# A nanobody at the strand edge of a DUF6884 protein

The target was a DUF6884 domain-containing protein from Flavobacteriales, and its sequence may represent just one domain: MLAYCTYCSAKKTHSEELLPAIDLYKSERITAVFNLAKTECRRFLILSGKLGVIEPYQKIDYYDHLLKPSEVDGHAELVASQLKEKKISQLVFFMNSITHDKNIKPYADCIIKAAAKSQISIEFRDAPFSD

The site combined a strand running from S121 to D126 with a neighbouring helix carrying I112, K113 and A116, plus the stretch around M95.

The starting binder was a 125-residue nanobody: QVQLQESGGGLVQAGGSLRLSCAASGRTLNLGTVGWFRQAPGKEREFVATILLKYGIEYYTDSVKGRFTISRDNAKNTVYLQMNSLKPDDTAVYYCAANNNYFGSWPFENDLYYWGQGTQVTVSS

A model of the two together, with the target as the first chain:
Amino acid sequence: MLAYCTYCSAKKTHSEELLPAIDLYKSERITAVFNLAKTECRRFLILSGKLGVIEPYQKIDYYDHLLKPSEVDGHAELVASQLKEKKISQLVFFMNSITHDKNIKPYADCIIKAAAKSQISIEFRDAPFSD
Amino acid sequence: QVQLQESGGGLVQAGGSLRLSCAASGRTLNLGTVGWFRQAPGKEREFVATILLKYGIEYYTDSVKGRFTISRDNAKNTVYLQMNSLKPDDTAVYYCAANNNYFGSWPFENDLYYWGQGTQVTVSS
Repeated sequence: MLAYCTYCSAKKTHSEELLPAIDLYKSERITAVFNLAKTECRRFLILSGKLGVIEPYQKIDYYDHLLKPSEVDGHAELVASQLKEKKISQLVFFMNSITHDKNIKPYADCIIKAAAKSQISIEFRDAPFSD
Repeated sequence: QVQLQESGGGLVQAGGSLRLSCAASGRTLNLGTVGWFRQAPGKEREFVATILLKYGIEYYTDSVKGRFTISRDNAKNTVYLQMNSLKPDDTAVYYCAANNNYFGSWPFENDLYYWGQGTQVTVSS
């Protein structure tokens, strides 16, 4: 199964209630990739720095965590396990350049390692917006 | 059509350094992914390093991490592999490979359509 995927955002909606992930993250990029996936009838996943890959309607708590380089190996193991459970065989990962935002690099490293560990193909595409 | 040529191999003492070059011939290329691979006698070819040029993502096999650096020179349409702290176990024929597309896939070899002829690196003790 092919999924479109992009990383989470720092800007989030504050709420005492659980929110669907797509409503928690305040990002034109995430919304645009989600809408593209719907138009092309593809699964959509969000790479969270805390929760691994999550579904757009999965309800999650507010959190404030940026994936750090030291955490990438363990997080990639979590993500690889999740991708296998979700029966994903192909990923298209949408991202901006790390030369403009180095905080993206741990997320890119994570998804590459997770794809290698789960033996799935991954393609990279330009994200339509930046945060 | 892309033709790749490796250079910079040779004989070096353990602990030494070499810089390999991978040049694309003919004209400006829209390379998406460039990788380095190596094959020692009697062994399967193995992945060494890759760069996804548009995104600036570099990835290294564990045995070379911290010693090897992949880089590019856009003006010369060339990708380099700087190899420091060389060990006898690094002895191999080194190949560069490339694709026009901006994707990496597992296994990386399956998506690289253009391959060079290889350059020998020999690390003596």

Positions are counted sequentially along each chain, without an antibody numbering scheme. All structures and changes in binding described here were computed from predicted interfaces rather than measured.

## The aromatic residues of CDR2 and CDR3

The first variant changed Y to D at position 55, in CDR2, and ranked worse than the starting design. The tyrosine had rested against the target's M95, F124 and R125 and hydrogen-bonded to D126, including its backbone. The variant could not be placed reliably, but losing the ring and bringing a negative charge near the target's D126 were both plausible costs.

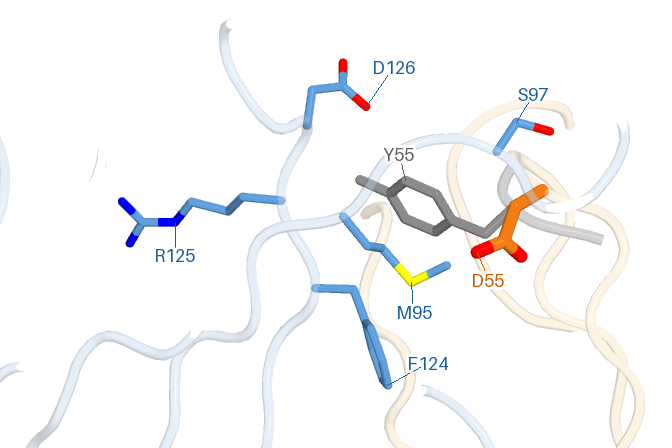
Y to D at position 55, laid onto the earlier pose, with the old side chain gray, the new one orange and target residues including M95, F124 and D126 blue. The close-ups each come from a single predicted structure, whose polar contacts are dashed; the text counts only contacts that most of the models share.

Two CDR3 substitutions, W to R at position 106 and Y to D at position 113, weakened the modelled interaction. The binder's W106 had leaned on the target's A116, while its Y113 had no consistent partner. No dependable pose emerged to show which change mattered.

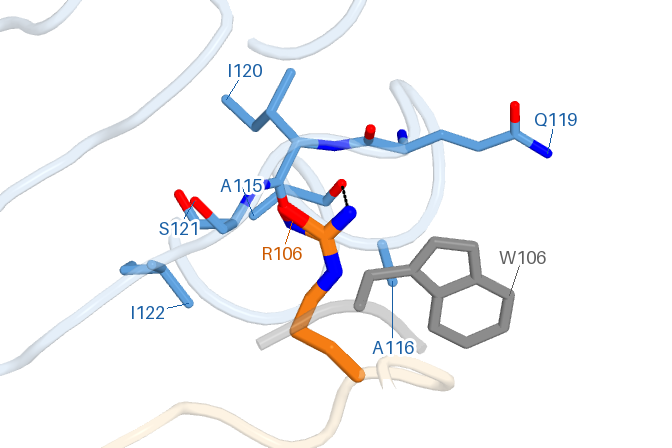
W to R at position 106, near the target's A115, A116 and I122.

On its own, W to R at position 106 also ranked worse than the start, again leaving the pose uncertain. The nonpolar surface at the target's A116 probably suited a broad aromatic ring better than a flexible, charged side chain.

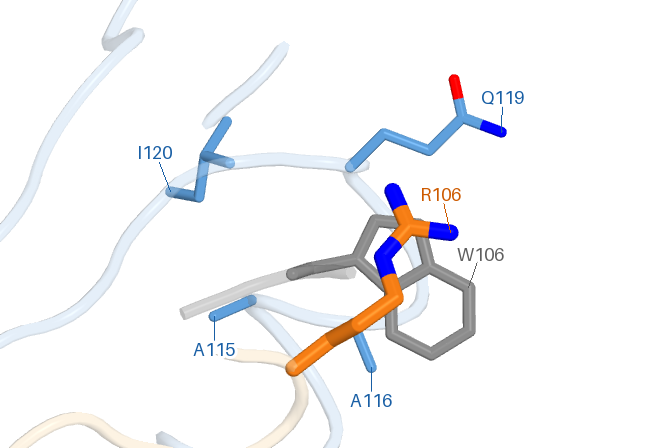
W to R at position 106, with the target's A115, A116, Q119 and I120.

With Y to V at position 55, the modelled interaction got weaker. Valine is hydrophobic, but it lacks both the reach that let tyrosine cover the target's M95 and F124 and a hydroxyl for hydrogen bonding. Its own contacts remained unresolved.

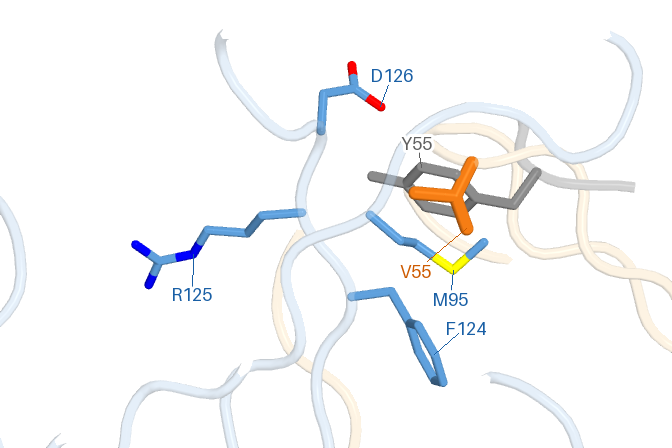
Y to V at position 55, beside the target's M95, F124, R125 and D126.

Pairing V to M at position 34, in CDR1, with W to R at position 106 gave a worse ranking. The binder's V34 had no stable contact with the target, and the variant had no trustworthy placement. Methionine evidently did not make up for losing the tryptophan.

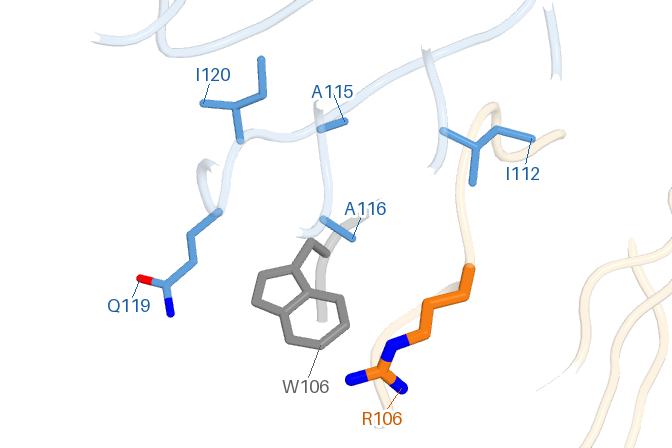
W to R at position 106, laid onto the earlier pose near the target's I112, A115 and A116.

## Along the strand and the neighbouring helix

Changing G to E at position 104, in CDR3, made the modelled interaction weaker. The glycine had formed a backbone hydrogen bond with the backbone of the target's I122. Such a close approach may leave little room for a side chain, although the new pose was too uncertain to confirm this.

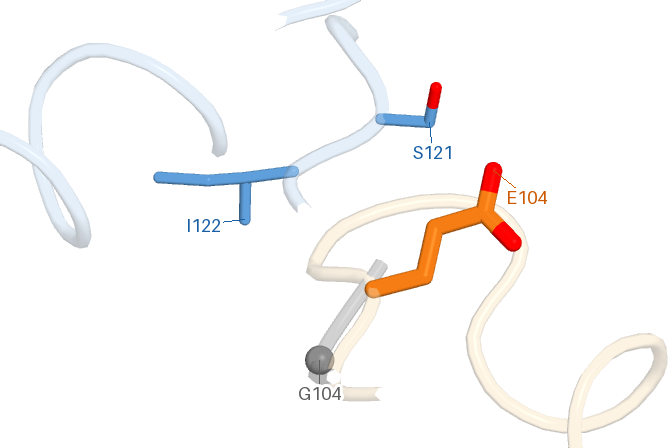
G to E at position 104, next to the target's S121 and I122.

A variant with L to E at position 52, in CDR2, ranked worse. Leucine had sat against the ring of the target's F124. No clear binding mode was predicted for glutamate, whose charge would likely be costly to bury there.

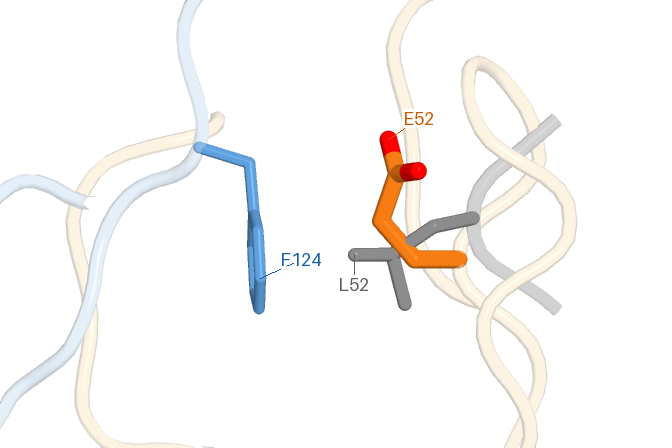
L to E at position 52, facing the target's F124.

Substituting Y to L at position 55 weakened the modelled interaction and left the pose in doubt. Leucine offers more nonpolar bulk than valine, yet it too fell short. That suggested a need for tyrosine's flat ring, its hydrogen bonding to the target's D126, or both.

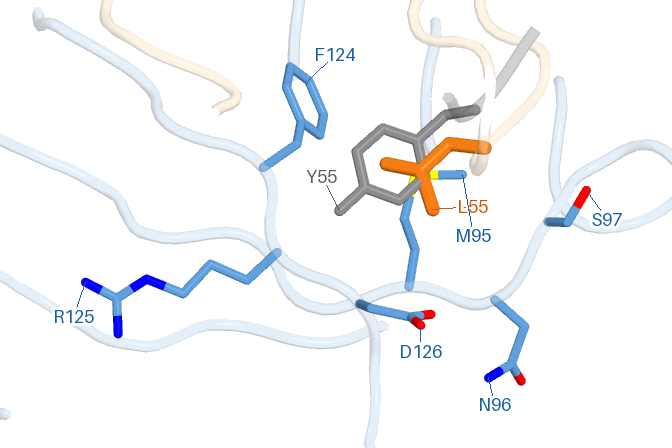
Y to L at position 55, among target residues including M95, F124 and D126.

The CDR2 combination of G to K at position 56 and Y to L at position 59 ranked worse. The glycine had only grazed the target's I98, while the tyrosine lay against I112 and K113 of the target helix. Without a reliable structure, crowding from lysine and loss of the ring were both possible explanations.

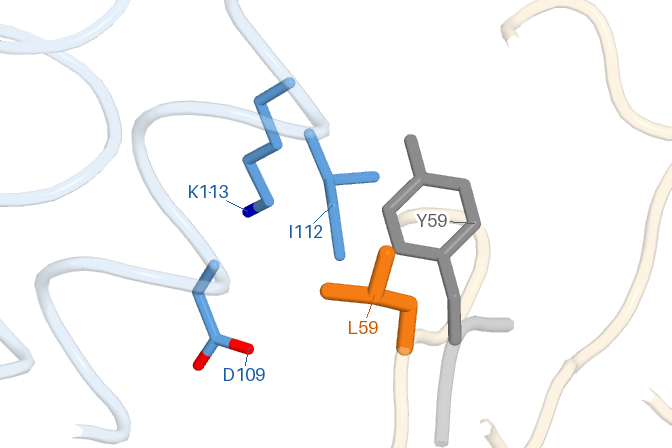
Y to L at position 59, beside the target's D109, I112 and K113.

Combining Y to G at position 55 with Y to F at position 59 produced a weaker modelled interaction, with no settled pose. Phenylalanine preserved the ring that had faced the target helix, whereas glycine removed an entire side chain from beside the target's F124. The latter seemed the likelier cost, but neither substitution was tested alone.

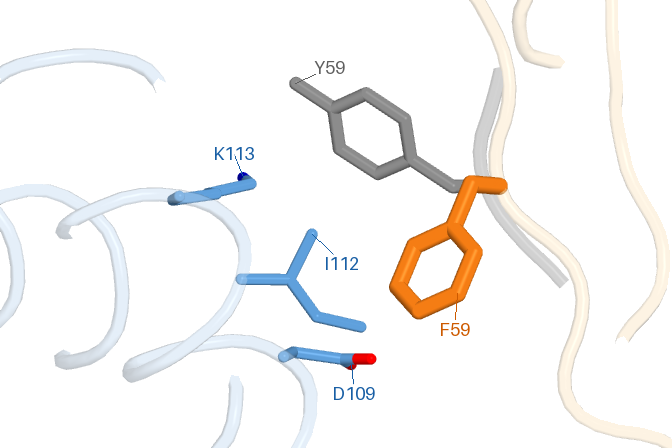
Y to F at position 59, laid onto the earlier pose by the target's D109, I112 and K113.

Next, K to T at position 54, in CDR2, ranked worse than the start, which was still the best design so far. Lysine had formed a salt bridge with the target's D126. The variant's placement was uncertain, but a short, neutral threonine cannot supply that charge pairing.

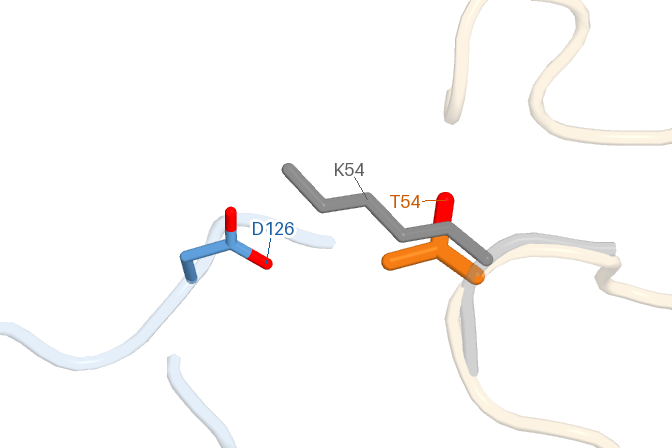
K to T at position 54, near the target's D126.

Changing L to I at position 52 ranked far better, making this the best design so far. Isoleucine still touched the target's F124. The binder's Y55 and G104 gained backbone hydrogen bonds with the target's I98 and F124, respectively, and framework residue D62 gained a salt bridge to the target's K113. The binder's F103 lost contact with the target's E123. Isoleucine branches closer to the backbone than leucine, which may have seated the loops better while keeping this spot nonpolar.

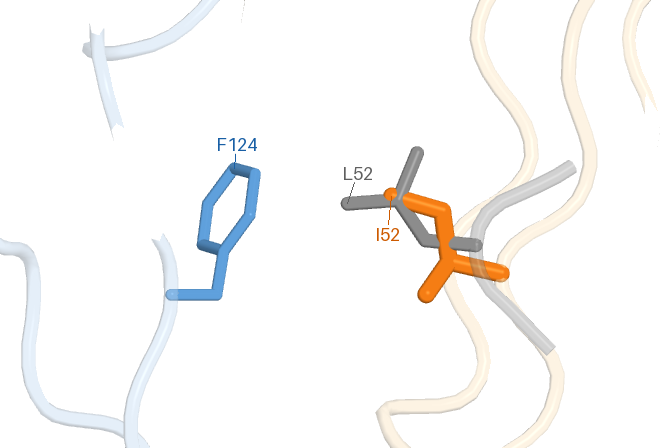
L to I at position 52, against the target's F124.

On that background, K to R at position 54 strengthened the modelled interaction and was carried forward too. The salt bridge to the target's D126 remained, and the binder's F103 and W106 gained contacts with the target's R125 and I112, respectively. Unlike threonine, arginine retains the positive charge, and its broad guanidinium group may have met the carboxylate more comfortably than lysine did.

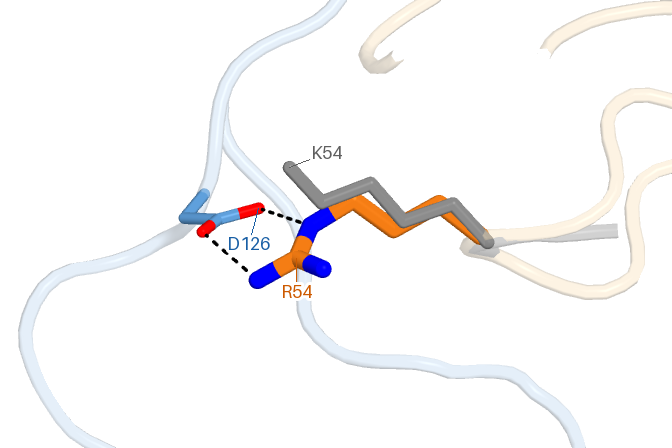
K to R at position 54, alongside the target's D126.

## The CDR3 backbone

The variant with G to R at position 104 ranked far worse than the best design so far. Glycine's backbone had been hydrogen-bonded to that of the target's F124, whereas arginine merely brushed the target's I122 and E123. Backbone bonds from the binder's Y55 and W106 to the target's I98 and I122 also disappeared. With both charges now disfavored here, the likely requirement was glycine's small size or flexibility.

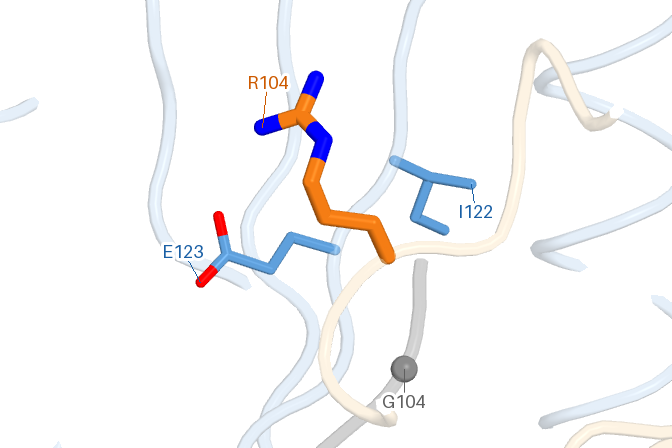
G to R at position 104, by the target's I122 and E123.

Together, Y to G at position 102 and F to N at position 103 ranked better, and both joined the best design so far. Position 102 had no lasting target contact before or after. At 103, a ring lying against the target's R125 and D126 gave way to a hydrogen bond with the backbone of its F124. The binder's W106 and F108 also gained contacts with the target's A115 and I112, respectively. A small polar amide plausibly suits a strand edge, and glycine may have relaxed the loop, but their contributions were not separated.

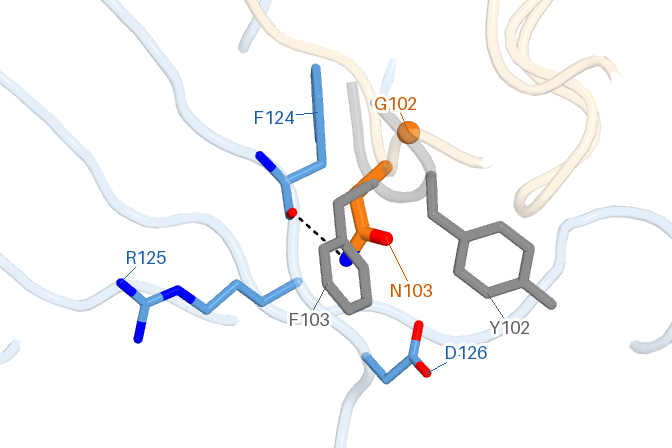
F to N at position 103 and Y to G at position 102, with the target's F124, R125 and D126.

## The helix face and the surrounding loops

Introducing E to T at position 58, in CDR2, along with W to R at position 106 made the modelled interaction far weaker. Position 58 only skimmed the target helix in either form. Tryptophan had nestled among the target's I112, A115, A116 and I122, while arginine instead formed a salt bridge with the target's E123. The binder's positions 55, 103, 104 and 106 all lost hydrogen bonds to the target backbone. New contacts, including a salt bridge from framework K65 to the target's D73, did not compensate. The earlier single substitution pointed to arginine as the likelier cause.

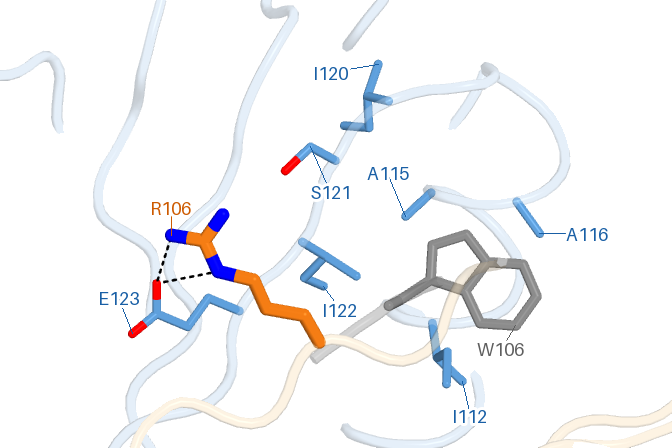
W to R at position 106, with target residues including I112, A116, I122 and E123.

A change of I to V at position 57, in CDR2, ranked far worse. Valine kept isoleucine's contacts with the target's M95, A108 and F124 and added its I112, so the local contacts did not explain the drop. Elsewhere, the binder lost D62's salt bridge, N103's hydrogen bond and W106's contact with the target's A115. The smaller side chain may have shifted how the whole nanobody sat.

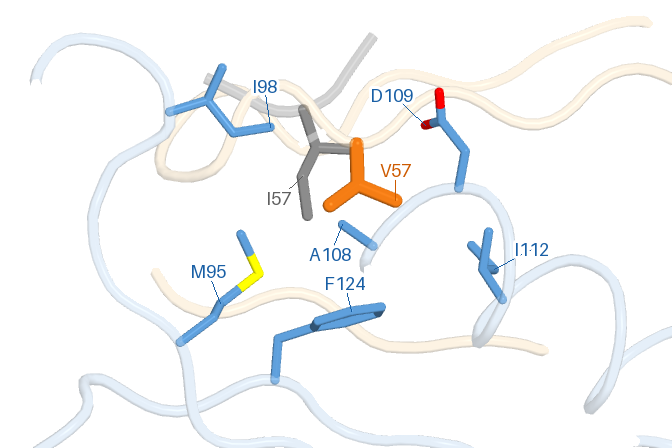
I to V at position 57, among target residues including M95, A108, I112 and F124.

With G to R at position 32, in CDR1, and E to P at position 109, in CDR3, the modelled interaction became far weaker. Neither position consistently touched the target before or after. Although some contacts appeared elsewhere, the binder's N103 lost its hydrogen bond, and its W106 and P107 parted from the target's A115 and S121. Added bulk or proline's rigidity may have reshaped the loops indirectly.

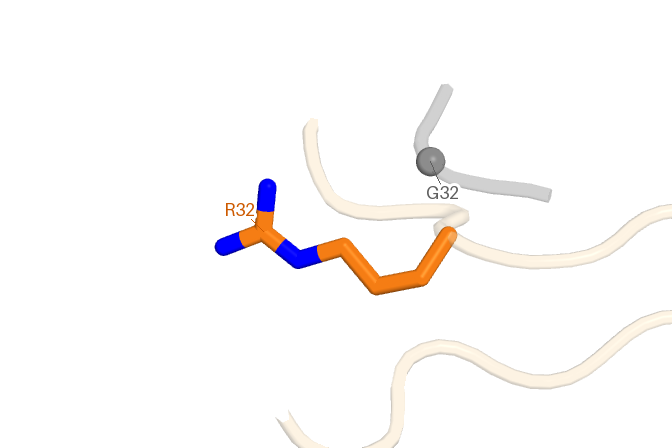
G to R at position 32, with no target residue close enough to be drawn.

## What this target wants from a binder

The best design overall ranked far better than the start and had a confidently predicted interface. It carried L to I at position 52, K to R at position 54, Y to G at position 102 and F to N at position 103.

Its sequence was: QVQLQESGGGLVQAGGSLRLSCAASGRTLNLGTVGWFRQAPGKEREFVATIILRYGIEYYTDSVKGRFTISRDNAKNTVYLQMNSLKPDDTAVYYCAANNNGNGSWPFENDLYYWGQGTQVTVSS

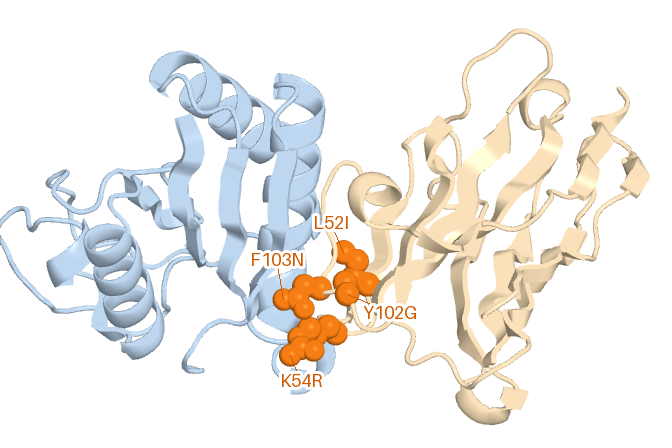
The whole final complex, with the target pale blue, the binder pale orange and side chains that differ from the start as orange spheres.

In CDR2, the predictions favored closely fitted hydrophobic side chains around the target's M95 and F124: isoleucine at 52 and 57, and tyrosine at 55, which also hydrogen-bonded to the target's D126. They preferred a positive charge at 54, especially arginine. The binder's Y59 and D62 met the target's K113, though neither was tested alone.

In CDR3, they favored hydrogen bonding to the target strand's backbone, with glycine at 104 and asparagine at 103, the latter introduced together with glycine at 102. Tryptophan at 106 covered the nonpolar patch between helix and strand.

The predictions argued against glutamate at 52, arginine at 106, smaller residues at 55 or 57, and charged side chains at 104. They also urged caution with seemingly mild changes, since moving or removing a single methyl group had a large effect at this modelled interface.